# Mutating a minibinder against a Pseudomonas DNA methylase

The target was a DNA methylase from Pseudomonas, or possibly one domain of it. The binding site was mostly helical, combining charged side chains, a methionine on a strand and a leucine-rich C-terminus.

Target sequence: MPPKHRPLPAWHKQRARELRTTATDAEVRLWYCLRSGRLGGLKFRRQHPLPPYILDFYCEAAKLAVELDGSQHGGEDDAARTLDLEREGIMVLRFWNDQALKETEAVLQEIYRVASERIALLTL

Starting minibinder, 67 residues: ERLVALPYVTRDGRIRQTFLRVTAAKLEKILAAIEPPVAAYPPETARRLRRFHRRVARRNGVPYRGR

In silico complex, binder last:
């Protein structure tokens, strides 16, 4: 009789690894573009604490949080988080990890547009 | 300061709300400053944005001079 041990389905383990790697790659790609004022002089902080949350990227001058999502995030947790941040006067701009990797320039243009508009209003 | 909802146009052309914490005096400056950029949108979008801004002004007791 062959052994009854079944390894975990390989596609589940591989998919989990792929999702983690894509999220890491997307975060690294976006941070490289945002760090050190590289996007139009905007100052972003990475992994910014705002208890009970930690924001992926945050621009204080614009009161703008930029967050990356995988396909498994969405729904009620994202909505509650967004409402909490909006009550603090912080806008949340979300992109899929795939967007950040495959459409990096378009993502950066949107971040710049939104941040610039908010900074102009907040500095009046 | 008060929490104020302002319209923001998404990349796909939808209008969403975003929030700022500002004084009434700052809100008045904001509403005056956003009118020229609103005119750069398509006419239907501009009309919806002006209506939204007018409602914000009324709700917060500040003047709005957009048309």
């Amino acid at each position: 009789m062959p052994p009854k041990h079944r390894p975990l389905p390989a596609w589940h383990k591989q998919r989990a690894r792929e999702l983690r790697t894509t999220a890491t790659d997307a975060e690294v790609r976006l941070w490289y573009c945002l760090r050190s004022g590289r996007l139009g002089g905007l100052k972003f902080r990475r992994q910014h604490p705002l208890p009970p949350y930690i924001l992926d990227f945050y621009c204080e001058a614009a009161k703008l949080a930029v967050e990356l999502d995988g396909s498994q995030h969405g729904g009620e947790d994202d909505a509650a988080r967004t409402l909490d941040l909006e009550r603090e006067g912080i806008m949340v701009l979300r992109f899929w990890n795939d967007q950040a990797l495959k459409e990096t320039e378009a993502v950066l243009q949107e971040i710049y547009r939104v941040a610039s508009e908010r900074i102009a209003l907040l500095t009046l | 300061e008060r929490l104020v909802a302002l319209p923001y146009v998404t990349r796909d052309g939808r209008i969403r709300q975003t929030f700022l914490r500002v004084t009434a005096a700052k809100l008045e400056k904001i509403l005056a400053a956003i009118e020229p950029p609103v005119a750069a949108y398509p006419p239907e979008t501009a009309r919806r944005l002006r209506r939204f801004h007018r409602r914000v002004a009324r709700r917060n007791g500040v003047p709005y001079r957009g048309r």

Every structure and outcome here was computed rather than measured, so treat the binding effects as plausible estimates.

The starting binder met the target mainly through two strands and its first helix. Each round mutated the incumbent, meaning the best design up to that point, and all mutations were in the binder.

## Round 1: Leu6Ile/Tyr8Met/Phe19Ser/Leu20Gln

Leu6Ile/Tyr8Met/Phe19Ser/Leu20Gln was predicted to bind worse than the starting design. On the binder's strands, Tyr8 had rested against target Met91, Phe19 against target Glu86, and Leu20 against target Leu121 and Leu122, while Leu6 grazed target Leu121. The variant could not be placed reliably. Serine and glutamine probably removed useful hydrophobic surface, although no mutation was isolated.

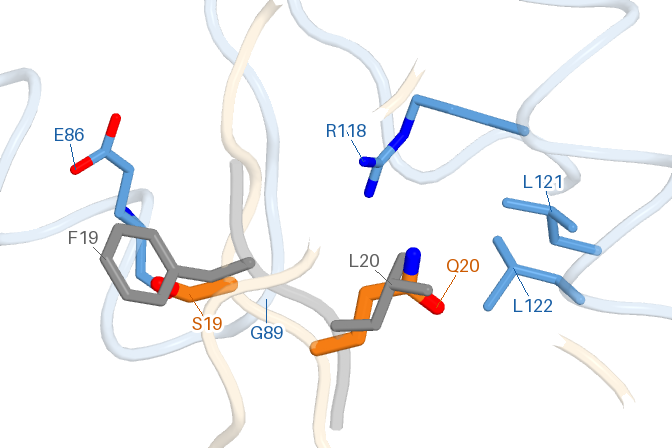
Phe19Ser/Leu20Gln overlaid on the incumbent's pose, with old side chains in gray, new ones in orange, and target residues including Glu86, Leu121 and Leu122 in blue. In every panel, a dashed line is a polar contact in that particular model; a bond that most other predictions lack is treated as absent in the text.

## Round 2: Phe19Trp/Lys29Leu

The Phe19Trp/Lys29Leu variant underperformed in silico. Besides touching target Glu86, binder Phe19 had made a backbone hydrogen bond to target Arg118, whereas binder Lys29 only brushed target Leu124. Tryptophan may have been too bulky for that strand position, but no dependable complex emerged to confirm it.

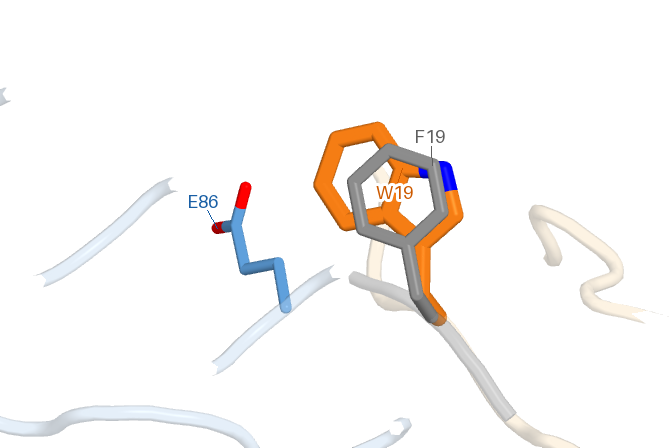
Phe19Trp beside target Glu86.

## Round 3: Leu6Ile/Tyr41Val

With Leu6Ile/Tyr41Val, predicted binding was worse. Binder Leu6 had scarcely reached target Leu121, and Tyr41, in a binder loop, had no consistent partner on the target. The variant's placement was uncertain, and the old contacts did not explain the loss.

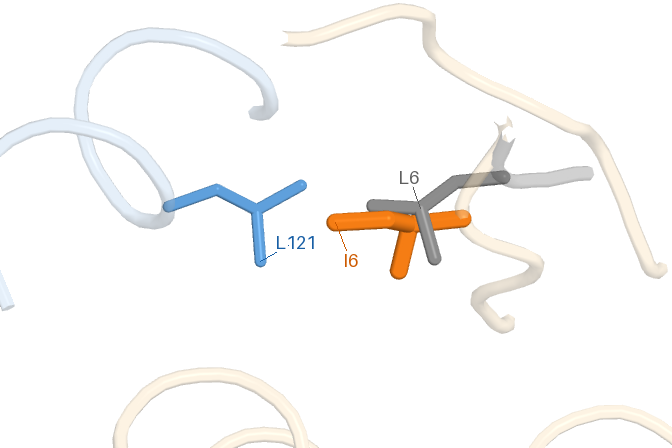
Leu6Ile near target Leu121.

## Round 4: Leu3Glu/Lys26Tyr

Leu3Glu/Lys26Tyr underperformed the incumbent in silico. Binder Leu3 had leaned on target Arg87, while Lys26, on the binder's first helix, hydrogen-bonded to the backbone of target Leu122 and Leu124. A flexible lysine is well suited to reaching backbone carbonyls, and a rigid tyrosine may not have managed that. The new arrangement was too uncertain to tell.

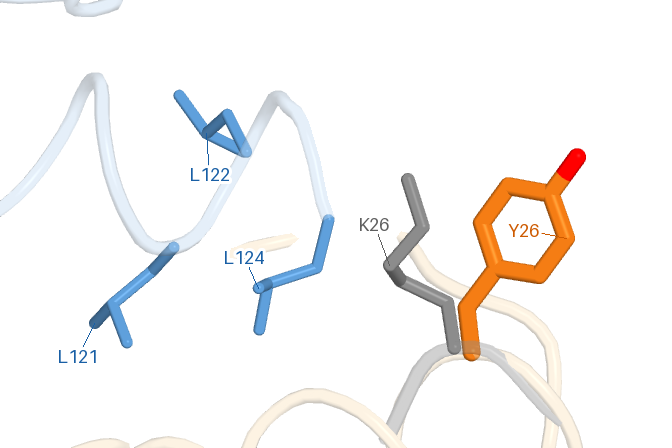
Lys26Tyr superimposed on the incumbent's pose, with target Leu121, Leu122 and Leu124.

## Round 5: Val9Glu/Arg11His/Lys29Tyr/Ile30Tyr

The Val9Glu/Arg11His/Lys29Tyr/Ile30Tyr design was predicted to bind worse, and it lacked a well-defined binding mode. Binder Val9 had made a backbone hydrogen bond to target Arg113, and binder Arg11 had bonded to the backbone of target Ala106. On the binder's helix, Ile30 had nestled against target Leu121 and Leu124, with Lys29 at the fringe. Histidine's shorter reach or crowding by the tyrosines could have contributed.

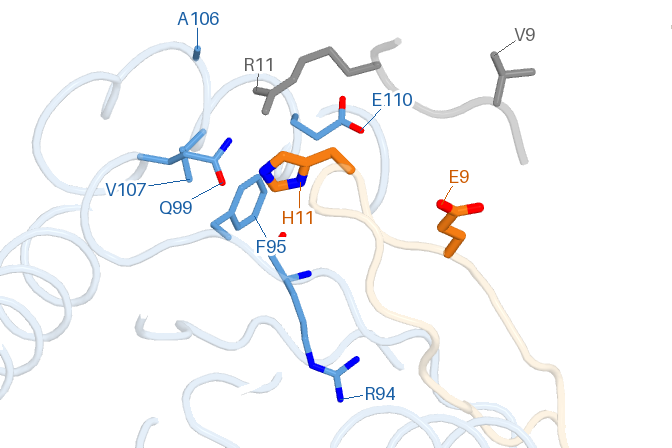
Arg11His/Val9Glu overlaid on the incumbent's pose, near target Ala106, Val107 and Glu110.

## Round 6: Tyr8Asn/Arg11Ser

In silico, Tyr8Asn/Arg11Ser underperformed. It removed both the binder ring that lay against target Met91 and the long side chain that reached target Ala106, and no trustworthy pose resulted. Aromatic rings pair well with methionine, so losing the tyrosine was a plausible cause, though an unproven one.

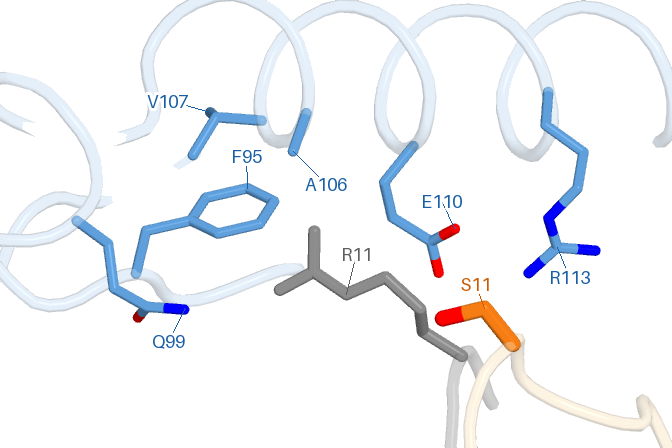
Arg11Ser with target residues including Ala106, Glu110 and Arg113.

## Round 7: Phe19Tyr/Lys29Ile/Ala33Pro/Tyr41Ser

Predicted binding worsened with Phe19Tyr/Lys29Ile/Ala33Pro/Tyr41Ser, and the starting design remained the incumbent. Binder Ala33 had sat against target Leu124, which binder Lys29 also skimmed. Proline lacks the amide hydrogen that a helix needs, so it may have distorted this patch. With no reliable complex, the effects of the new tyrosine near target Glu86 and of the loop serine were unknown.

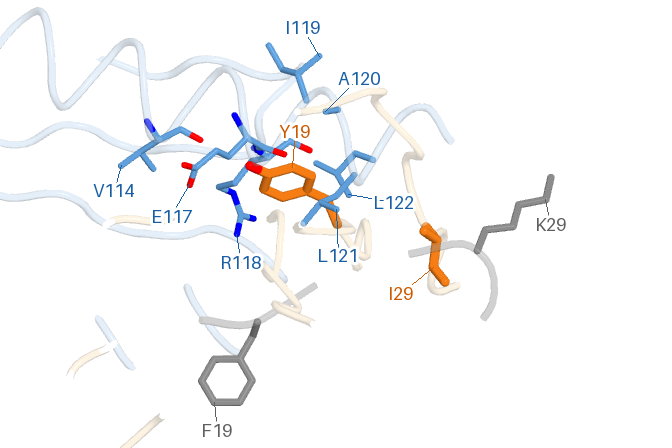
Lys29Ile/Phe19Tyr mapped onto the incumbent's pose, with target Arg118, Leu121 and Leu122.

## Round 8: Thr18Gln/Phe19Tyr

Thr18Gln/Phe19Tyr was predicted to bind far better and became the incumbent. On the binder's second strand, Gln18 hydrogen-bonded to target Arg118, as threonine had. Binder Tyr19 retained both the contact with target Glu86 and the backbone hydrogen bond to target Arg118.

Since the partners were unchanged, they did not account for so large a gain. Glutamine's longer reach might have improved the geometry at the arginine, and tyrosine's hydroxyl might have suited the polar surroundings of the glutamate. Neither could take sole credit, and Phe19Tyr had already appeared in the losing combination of round 7.

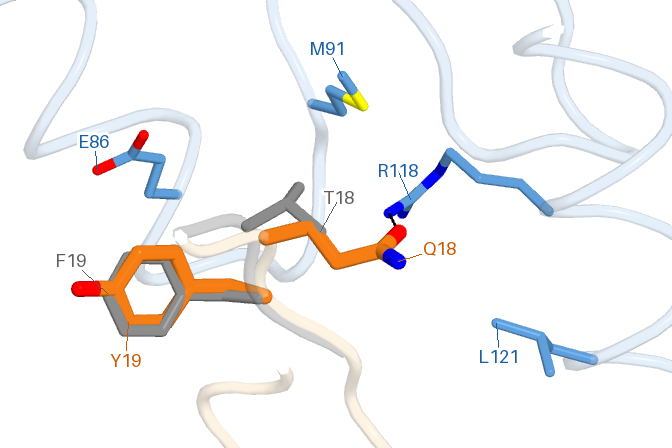
Phe19Tyr/Thr18Gln with target Glu86, Met91, Arg118 and Leu121.

## Round 9: Tyr19Phe/Arg21Met/Lys26Thr/Ile34Glu

Against the new incumbent, Tyr19Phe/Arg21Met/Lys26Thr/Ile34Glu underperformed badly in silico and found no convincing placement. Binder Arg21 had hydrogen-bonded to the backbone of target Arg87 and lain along target Glu88. A methionine side chain cannot donate that bond, and threonine was probably too short to replace binder Lys26 at the target's C-terminus. The set also removed the hydroxyl of binder Tyr19 and put a charge where binder Ile34 had grazed target Leu121.

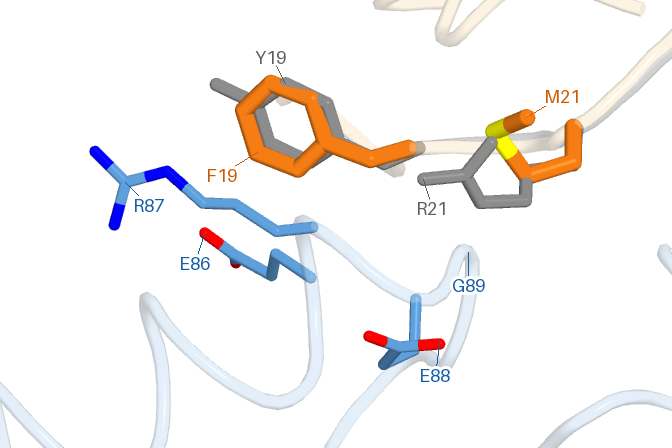
Tyr19Phe/Arg21Met overlaid on the incumbent's pose, beside target Glu86 through Gly89.

## Round 10: Tyr19Gln/Arg21Glu

Much worse binding was predicted for Tyr19Gln/Arg21Glu. Binder Tyr19 and Arg21 had together covered target Glu86 through Glu88. The variant gave up the ring and brought a negative charge toward those glutamates, so lost packing and repulsion were reasonable suspects, although its pose was unresolved.

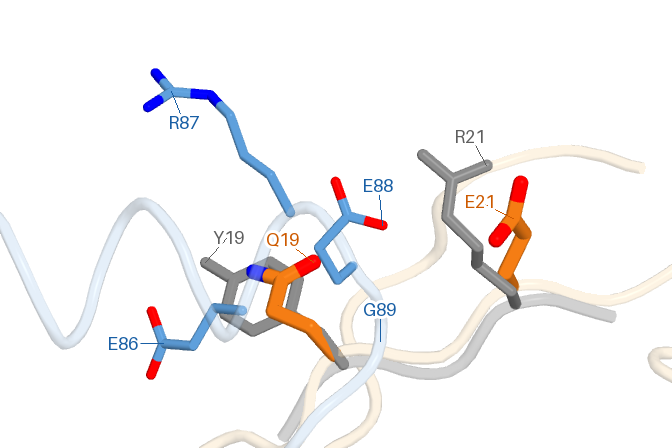
Tyr19Gln/Arg21Glu superimposed on the incumbent's pose, with target Glu86, Arg87 and Glu88.

## Round 11: Leu3Ile/Arg11Gln/Val22Leu/Lys26Gln

Leu3Ile/Arg11Gln/Val22Leu/Lys26Gln underperformed by a wide margin in silico. Binder Gln26 made no lasting contact, losing the lysine's bonds to the backbone of target Leu122 and Leu124. Binder Ile3 merely brushed target Arg87 and its neighbors, where leucine had been seated. Binder Gln11 lightly touched target Glu110 and Arg113, and position 22 stayed marginal to target Leu122. The losses at positions 26 and 3 seemed the likeliest causes.

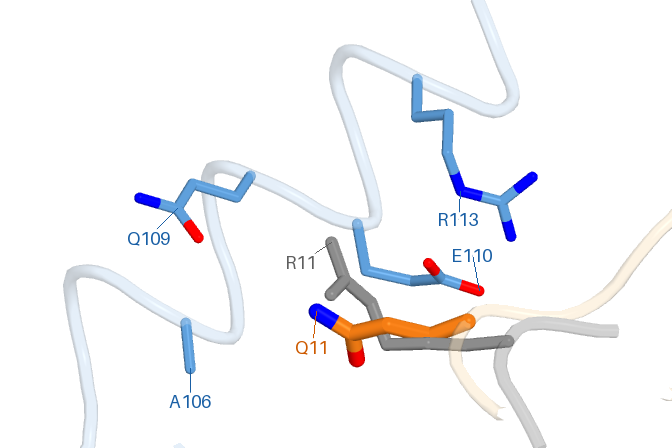
Arg11Gln near target Ala106, Gln109, Glu110 and Arg113.

## Round 12: Tyr8His/Leu20Lys/Lys29Arg/Ile30Phe

The Tyr8His/Leu20Lys/Lys29Arg/Ile30Phe variant was predicted to bind far worse. Binder Tyr8 had covered target Met91, while binder Leu20, Lys29 and Ile30 lay against the target's C-terminal leucines. No credible complex was obtained, but a charge beside target Leu122, a more polar ring at position 8 and extra bulk at position 30 could each have disturbed this packing.

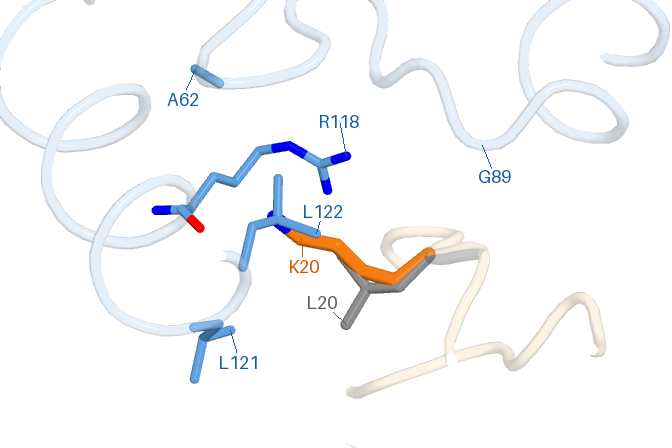
Leu20Lys mapped onto the incumbent's pose, near target Arg118, Leu121 and Leu122.

## Round 13: Arg11Ala/Pro36Glu/Phe52Leu/Val56Thr

Arg11Ala/Pro36Glu/Phe52Leu/Val56Thr outperformed the incumbent in silico, and all four mutations were carried forward. In the round 8 design, binder Arg11 had rested against target Glu110 but also lay close to the positive charge of target Arg113. Alanine hardly touched either, so it may have relieved repulsion. Other replacements for this arginine had appeared in losing sets, where accompanying mutations could have masked a benefit.

Binder position 36 in the first helix and positions 52 and 56 in the second had no persistent target contact before or after. Any effect they had on the fold could not be separated from that of the alanine.

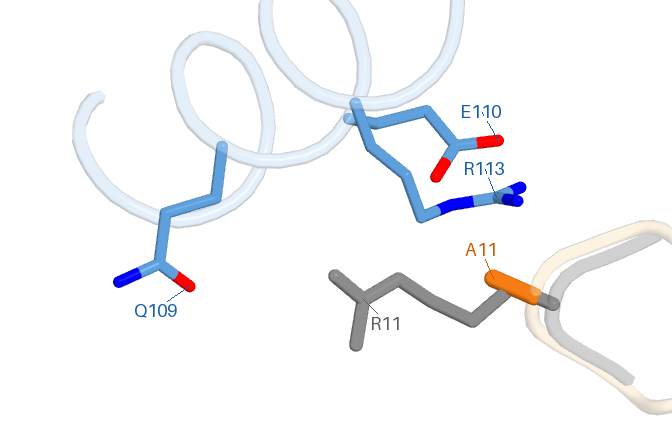
Arg11Ala with target Gln109, Glu110 and Arg113.

## Round 14: Asp12Ser/His53Met

Asp12Ser/His53Met left predicted binding about level and was not kept. Neither the binder's loop position 12 nor its helical position 53 steadily engaged the target in either form. Binder Leu6 settled against target Leu121, without evident benefit.

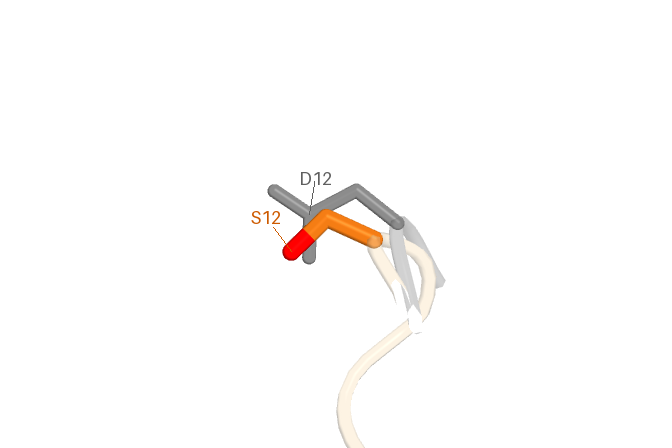
Asp12Ser, with no target residue near enough to be shown.

## Round 15: Tyr19Thr/Leu20Tyr/Arg21Ala/Ala33Gln

For Tyr19Thr/Leu20Tyr/Arg21Ala/Ala33Gln, predicted binding was far worse and the placement doubtful. Three consecutive residues of the binder's second strand changed, having contacted target Glu86 through Glu88 and Leu122. Rewriting that stretch probably cost both packing and the arginine's hydrogen bond. Glutamine may also have been too large where binder Ala33 met target Leu124.

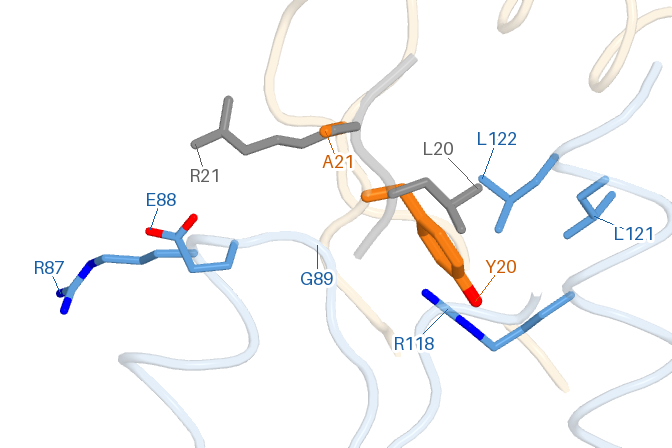
Leu20Tyr/Arg21Ala overlaid on the incumbent's pose, with target Arg87, Glu88 and Leu122.

## Round 16: Val9Ile/Tyr19Thr/Lys29Glu/Ala33Thr

Val9Ile/Tyr19Thr/Lys29Glu/Ala33Thr greatly underperformed in silico, with no clear binding mode. Isoleucine could in principle have kept binder Val9's backbone bond to target Arg113. Suspicion therefore fell more on losing the ring against target Glu86, or on the two helix changes near target Leu124.

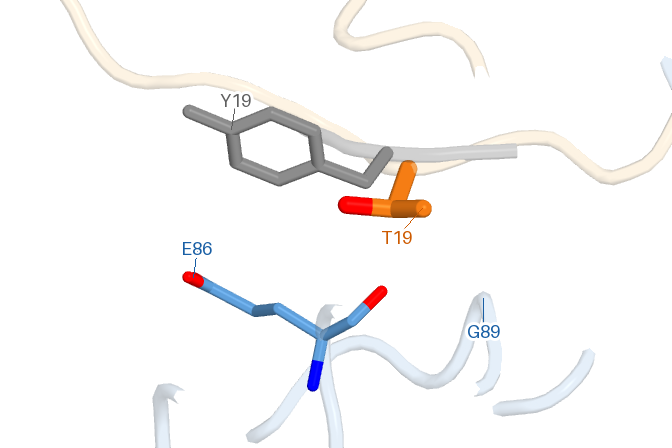
Tyr19Thr superimposed on the incumbent's pose, beside target Glu86 and Gly89.

## Round 17: Tyr8Ile/Val9Leu/Leu20Ile/Lys26Glu

The Tyr8Ile/Val9Leu/Leu20Ile/Lys26Glu design was predicted to bind much worse. A glutamate carboxylate cannot donate the hydrogen bonds that binder Lys26 had made to the target's backbone. The strand mutations also reshaped the residues that met target Met91, Arg113 and Leu122. Any of these might have mattered, since the variant could not be positioned with confidence.

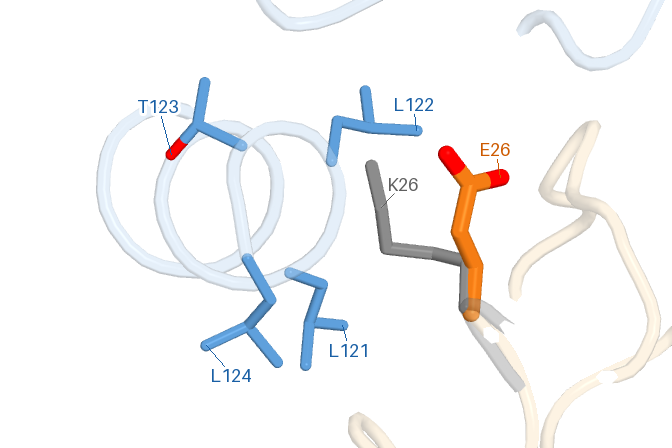
Lys26Glu mapped onto the incumbent's pose, with target Leu121 through Leu124.

## Round 18: Tyr8Ile/Val9Phe/Leu20Pro/Lys29Glu

In silico, Tyr8Ile/Val9Phe/Leu20Pro/Lys29Glu underperformed heavily and gave no dependable pose. Proline replaced the binder leucine that met target Leu122, and it may have bent the strand beside binder Tyr19's backbone bond. The variant also lost the ring at target Met91, gained bulk near target Arg113 and reversed a charge near target Leu124.

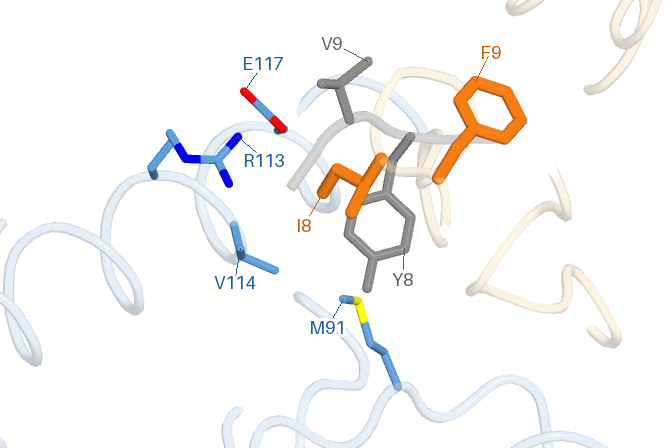
Tyr8Ile/Val9Phe overlaid on the incumbent's pose, with target Met91, Arg113, Val114 and Glu117.

## The resulting design

The best design overall came from round 13 and carried Arg11Ala/Thr18Gln/Phe19Tyr/Pro36Glu/Phe52Leu/Val56Thr. It was predicted to bind far better than the start, with a confidently modelled interface.

Final sequence: ERLVALPYVTADGRIRQQYLRVTAAKLEKILAAIEEPVAAYPPETARRLRRLHRRTARRNGVPYRGR

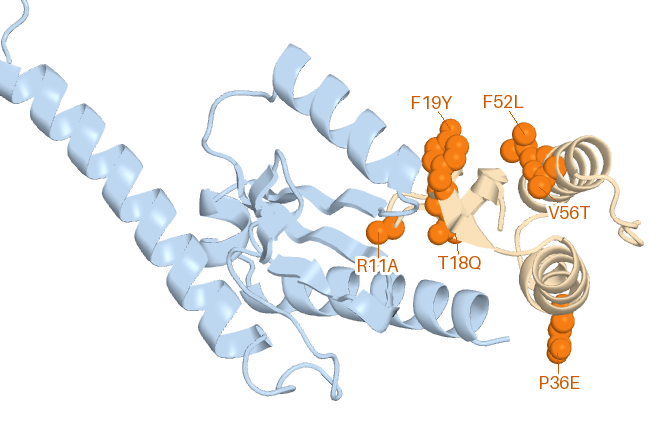
The whole final complex, with the target in pale blue, the binder in pale orange and side chains that differ from the start as orange spheres.

## What this target wants from a binder

On the binder's second strand, the predictions favored Gln18 and Tyr19 together, hydrogen-bonding to target Arg118 and setting a ring against target Glu86. Next came a leucine at position 20 for target Leu122 and an arginine at 21 for target Arg87 and Glu88. On the first strand, the favored designs kept Leu3 against target Arg87, an aromatic Tyr8 over target Met91 and Val9's backbone bond to target Arg113.

Around the target's C-terminal leucines, the predictions favored a long hydrogen-bond donor at binder Lys26, an aliphatic Ile30 and a small Ala33. A small, neutral residue at binder position 11 may also have helped near target Arg113.

The predictions argued against prolines within the contacting strand or helix, acids at binder positions 21 and 26, polar residues at 20, and replacing the tyrosines at 8 and 19. Every round changed several residues, so these preferences remain inferences from combinations.